The target is a gene transfer agent (GTA) like protein from Methylobacteriaceae.

Target sequence: MRTDTSRTAHYAEFAGRRRKFELRLGEIGELERRCGAGIGAIMLRLANHTFYGADVRETVRLGLIGGGEDLAGAEALMRYTVDGFPLSTHLQLAADILSAAVAGVEPEGNGETEGRSDAPATSPSGTAPGA

Starting minibinder: SIDYIKLFRKAKTKDEFSEVMDAFNKFVYLVLLKSPVITDEVREKIKYALETIDAAEEELRKINELSPENKKLFRYFLKKDRKEFLRLLQ

Backbone model:
Amino acid sequence: MRTDTSRTAHYAEFAGRRRKFELRLGEIGELERRCGAGIGAIMLRLANHTFYGADVRETVRLGLIGGGEDLAGAEALMRYTVDGFPLSTHLQLAADILSAAVAGVEPEGNGETEGRSDAPATSPSGTAPGA
Amino acid sequence: SIDYIKLFRKAKTKDEFSEVMDAFNKFVYLVLLKSPVITDEVREKIKYALETIDAAEEELRKINELSPENKKLFRYFLKKDRKEFLRLLQ
Repeated sequence: MRTDTSRTAHYAEFAGRRRKFELRLGEIGELERRCGAGIGAIMLRLANHTFYGADVRETVRLGLIGGGEDLAGAEALMRYTVDGFPLSTHLQLAADILSAAVAGVEPEGNGETEGRSDAPATSPSGTAPGA
Repeated sequence: SIDYIKLFRKAKTKDEFSEVMDAFNKFVYLVLLKSPVITDEVREKIKYALETIDAAEEELRKINELSPENKKLFRYFLKKDRKEFLRLLQ
């Protein structure tokens, strides 16, 4: 039985495959240090569109690390997907990672996440039939 | 001593190819960290990386399970690497 019981992990398609993003206490501490603000303030800056570049980049990078990626792997992914792209490309991903860390999510596995991401309930725009 | 060319040629599924891409992307990043000082060792790693990029592009075309969007993304990664390495070898 492969059940992910984490209540703070966010899963998303990123850089060619589905990946786990999770900010645990260690990653939160580093994020706050690098962004110069508490995690709640970082979330507010994202919501108000007053964010700094590090708010987006470091959230994604540290989320990958907390999700199991090593330091070099996380930096490699930033090189290809964040450092050369408009920050708005990853704004929603950063917001979702922070929300999972602060407010929590339903556990993967046994959890029923009906109506927001499942393939059949995934709208044709979210999961193209035949994809 | 990981043989990325062999790994790409063995990759048959989306997940297998994507895992090799992740491993190779990390190798590329680590080589680029050392590239400001182009020693003979770094130069040989760059040449090997360029050969690996060729193999990866060939195998990418064969992975039907990958969406067109993911193939485009992986081609972008490989193109970015090739451009940077060729510039360094100039």

All structures and effects on binding described here are computed predictions, not measurements.

## Variant 1

D22E + V28E is expected to reduce affinity sharply. In the starting binder's helix 2, D22 forms salt bridges with target R17 and R19, while V28 just grazes target R79 and Y80. The variant cannot be placed reliably on the target, so either the longer acid or the added charge could be responsible.

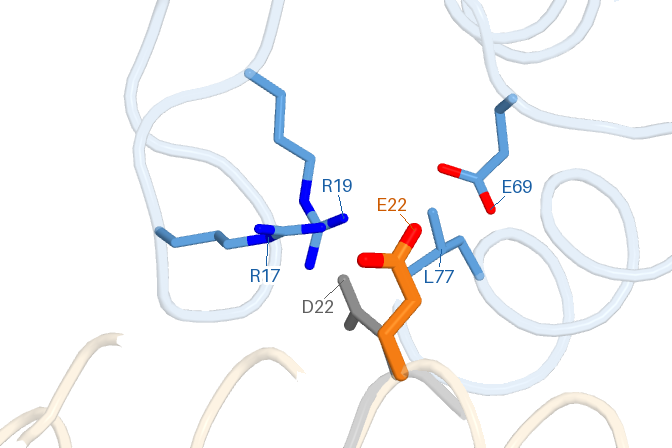
D22E overlaid on the earlier pose near target R17, R19, E69 and L77, with the old side chain gray, the new one orange and target residues blue. In every panel, a dashed line is a polar contact in that particular model; the text follows the consensus of the predictions, so the two can differ.

## Variant 2

D22F + F77K is a far poorer predicted binder, with no dependable binding mode. Phenylalanine cannot replace the salt bridges to the target arginines. In helix 4, lysine puts a charge where F77 lay against target A15, Y80 and T81. Either change could plausibly undo the interface.

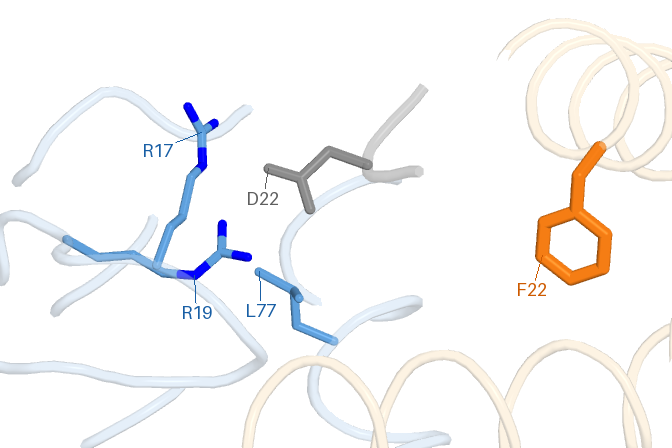
D22F overlaid on the earlier pose, with target R17, R19 and L77.

## Variant 3

Y29F + D81E lowers predicted affinity. F29 keeps the tyrosine's contacts with target A72, E75 and A76 and adds R79. E81 still touches target Y80, but loses the aspartate's hydrogen bond to it and the salt bridge to R79. Binder L32 and K80 also stop resting against that arginine. These losses probably outweigh the ring's gain.

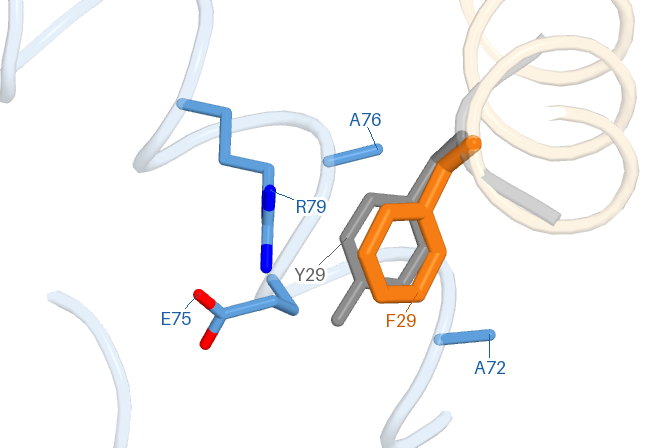
Y29F beside target A72, E75, A76 and R79.

## Variant 4

Y76Q + F77S is expected to enhance affinity and becomes the incumbent. Two helix 4 aromatics give way to smaller polar residues: Q76 only skims target F85, and S77 keeps target Y80 while giving up A15 and T81. Binder L73 now reaches target T81, and binder S18 meets target G16, although some contacts with target A76, R79 and Y80 disappear. Less bulk may let the helices settle differently, but neither mutation can be credited alone.

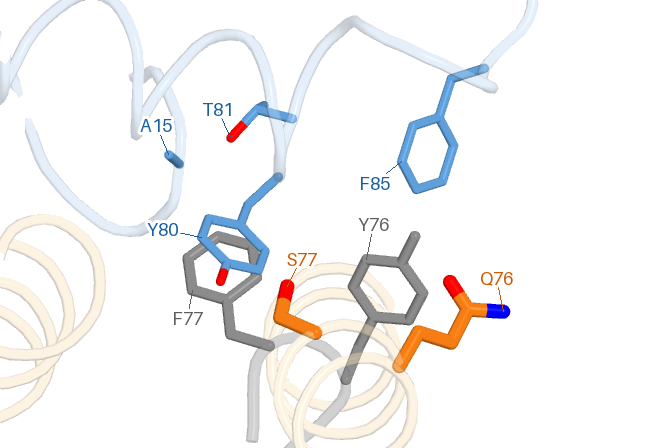
Y76Q + F77S with target A15, Y80, T81 and F85.

## Variant 5

D81A + E84D leaves predicted affinity essentially unchanged, so the incumbent stays. Alanine retains contact with target Y80 but gives up the hydrogen bond to it and the salt bridge to target R79. D84 takes over both, from a position that previously made no stable contact. An acid one helical turn along seems able to compensate.

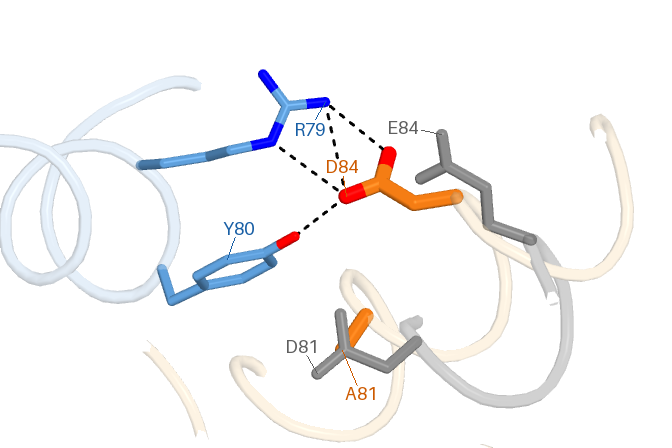
D81A + E84D beside target R79 and Y80.

## Variant 6

N25L + E84D makes a poorer predicted binder. Leucine sits against target Y80, as the asparagine did, and this time D84 only brushes target R79. Binder Y29 regains target A76, so the contacts offer no clear reason for the decline.

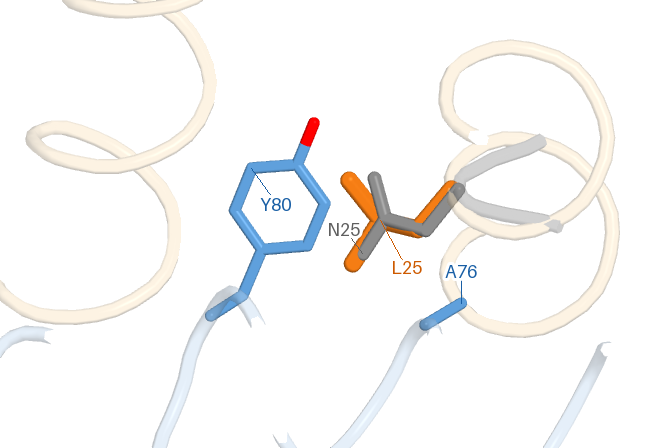
N25L with target A76 and Y80.

## Variant 7

With K80M + E84D, expected affinity is about the same, and neither mutation is kept. Methionine removes a positive charge near target R79 and lies against both R79 and Y80, while D84 forms a salt bridge with that arginine. The chemistry looks favorable, and the contacts do not explain the lack of benefit.

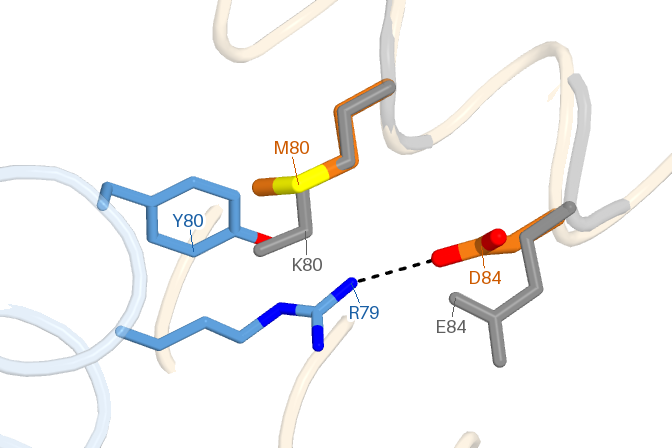
K80M + E84D beside target R79 and Y80.

## Variant 8

N25L + K83E is expected to reduce affinity. Binder position 83 has no persistent contact before or after. L25 again meets target Y80, and binder Y29 again recovers target A76. The repeated decline suggests that leucine is unhelpful in this background, though it has not been tested alone.

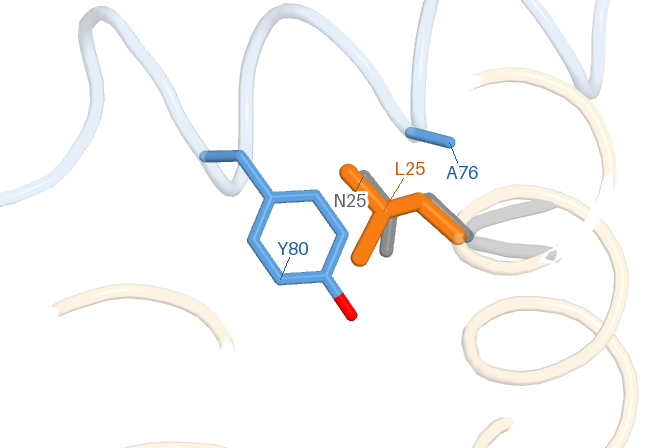
N25L next to target A76 and Y80.

## Variant 9

E19D + L73M is a poorer predicted binder than the incumbent. D19 turns a simple contact with target R17 into a salt bridge, but binder D22 loses its own bridge to that arginine, so the acids may compete. M73 keeps target T81 and F85 and loses A15, which could also contribute.

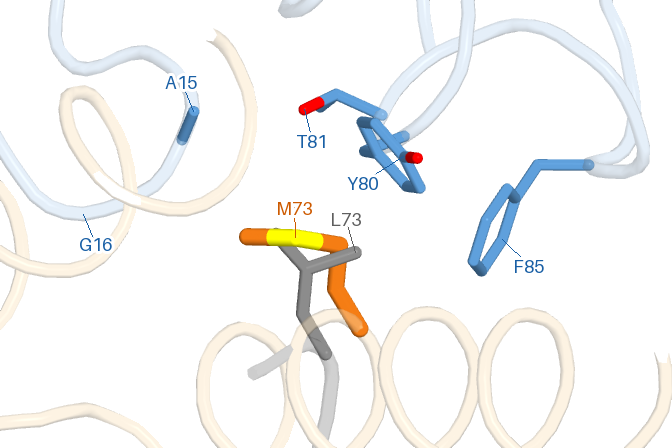
L73M among target A15, G16, Y80, T81 and F85.

## Variant 10

Predicted affinity falls steeply with L32F + S77Q. F32 engages target R79 more fully than leucine did, and Q77 still touches target Y80. However, binder L73 loses target T81, and binder F74 loses target G16. The larger side chains may prop helix 4 away from the surface.

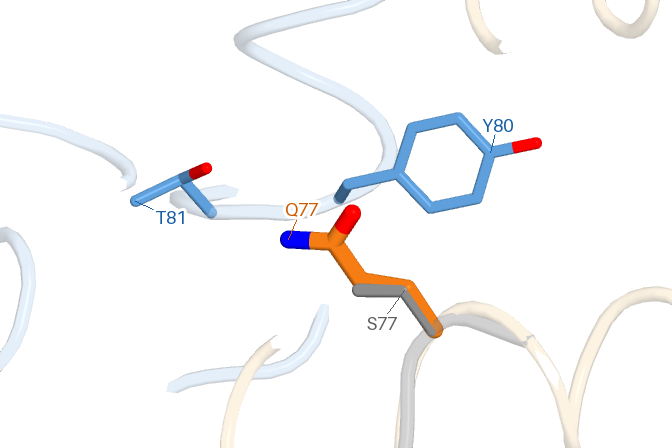
S77Q near target Y80 and T81, with the old binder overlaid on the new pose.

## Variant 11

S18H + E19V gives a much poorer predicted binder. Histidine stays against target G16 and R17 but lacks the serine's hydrogen bond to the G16 backbone, and valine scarcely reaches R17. The salt bridge from binder K14 to target E13 also goes, as do helix 4 contacts with target T81 and G16. This close approach probably suits a small polar residue at binder position 18.

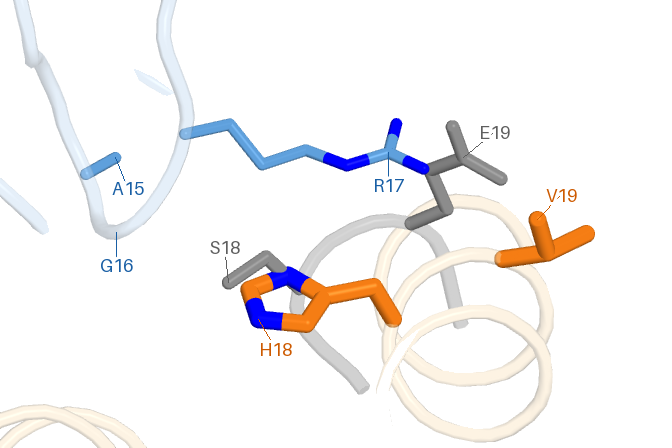
S18H + E19V beside target A15, G16 and R17.

## Variant 12

D22Y + K26R is expected to reduce affinity greatly, and no convincing complex emerges. In the incumbent, K26 pairs with target D70 and lies across A72 and G73. Arginine preserves that charge, whereas tyrosine removes the acid serving target R17 and R19, making D22Y the likelier cause.

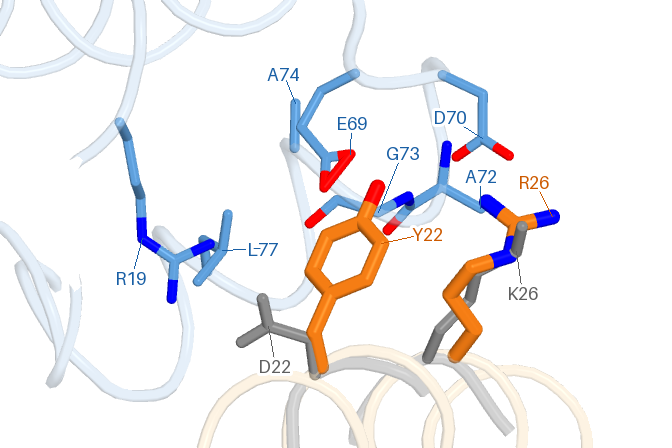
D22Y + K26R overlaid on the earlier pose, with target R19, E69, D70, A72, G73, A74 and L77.

## Variant 13

N25L + D81A is a better predicted binder and becomes the incumbent, retaining Y76Q + F77S. Both new side chains rest against target Y80, at the cost of the aspartate's hydrogen bond to it and salt bridge to R79. Binder V28 joins them at Y80, binder Y29 regains target A76, and binder K14 hydrogen-bonds to the target G16 backbone.

Neither mutation brought a gain with its earlier partners. They may work together, with leucine helping to form a nonpolar patch around the tyrosine only once the charge at binder position 81 is gone.

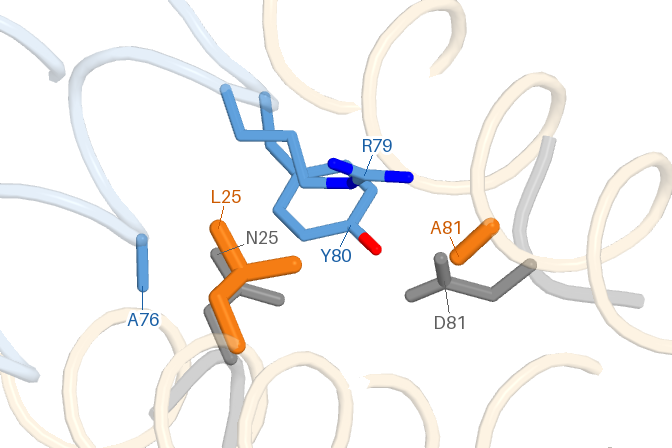
N25L + D81A with target A76, R79 and Y80.

## Variant 14

K26M + L73K brings a large drop in expected affinity, and the binder's placement becomes uncertain. Methionine cannot form the salt bridge to target D70, and lysine introduces a charge where L73 nestled among target A15, T81 and F85. Their individual effects cannot be separated.

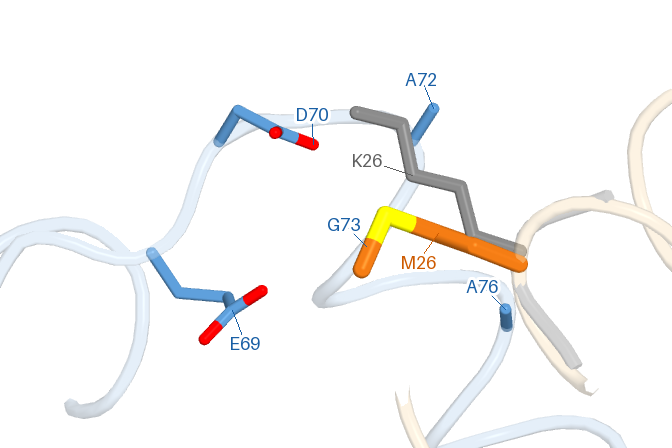
K26M overlaid on the earlier pose, with target E69, D70, A72, G73 and A76.

## Variant 15

K26Y + N70H is a far poorer predicted binder. Tyrosine keeps target A72 and G73 but replaces the salt bridge to D70 with a hydrogen bond. Binder H70 contacts target A15 and G16 more closely than asparagine did and hydrogen-bonds to the G16 backbone. The lost charge pair may outweigh these additions, though histidine could carry its own cost.

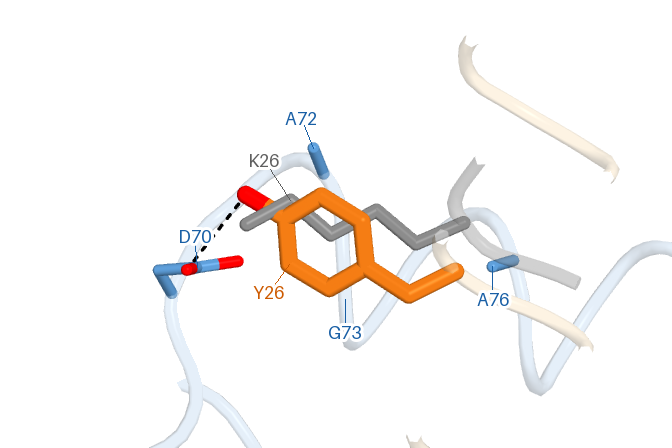
K26Y beside target D70, A72, G73 and A76.

## Variant 16

D22N + K80V is expected to reduce affinity substantially. The neutral amide trades salt bridges with target R17 and R19 for a hydrogen bond to R19 and contact with L77. Valine keeps target Y80 but loses the lysine's hydrogen bond to the R79 backbone, and contacts along target A15 to R17 thin out. Since asparagine is nearly the size of aspartate, charge probably matters at binder position 22.

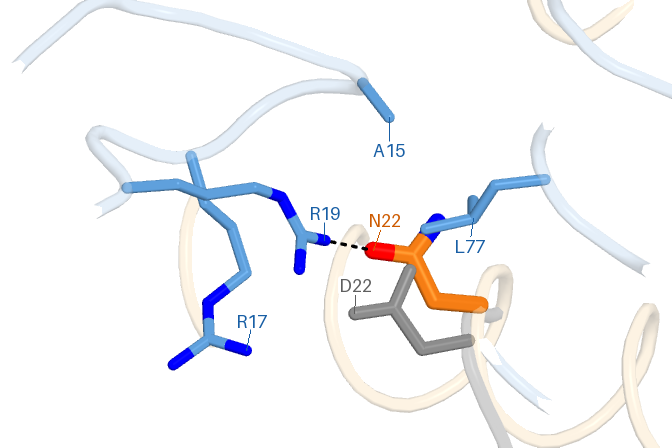
D22N with target A15, R17, R19 and L77.

## The final design

The best design is variant 13, which carries N25L + Y76Q + F77S + D81A. It is a far better predicted binder than the start, with a confidently modelled interface.

Final sequence: SIDYIKLFRKAKTKDEFSEVMDAFLKFVYLVLLKSPVITDEVREKIKYALETIDAAEEELRKINELSPENKKLFRQSLKKARKEFLRLLQ

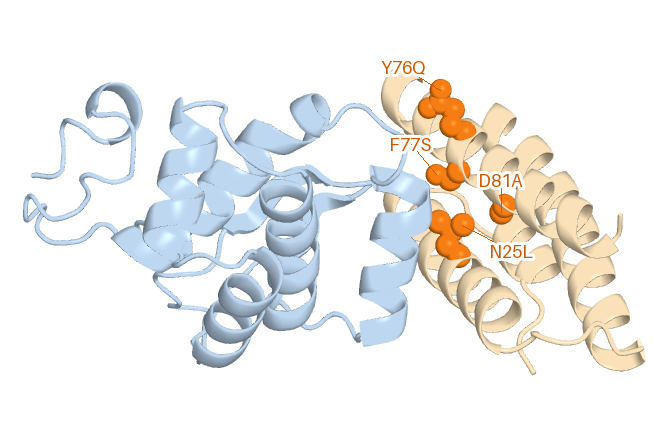
The final complex, with the target pale blue, the binder pale orange and the mutated side chains as orange spheres.

On binder helix 2, the predictions favor complementary charges: aspartate at 22 for target R17 and R19, and lysine at 26 for target D70. Every variant altering either fares much worse, although each also carries a second mutation. Support comes from a small hydrogen-bonding residue at 18 against target G16, lysine at 14 for target E13, and an aromatic ring at 29 across target A72, E75 and A76.

Around target Y80, they favor a nonpolar patch of binder L25, V28 and A81, with the leucine and alanine introduced together. In the final model, binder E84 supplies the acid for target R79 and Y80. Elsewhere on helix 4, the preferred combination is leucine at 73 against target A15, T81 and F85, with glutamine at 76 and a small serine at 77. The paired results argue against added bulk at binder positions 18, 32 or 77, and against charges at 28, 73 or 77.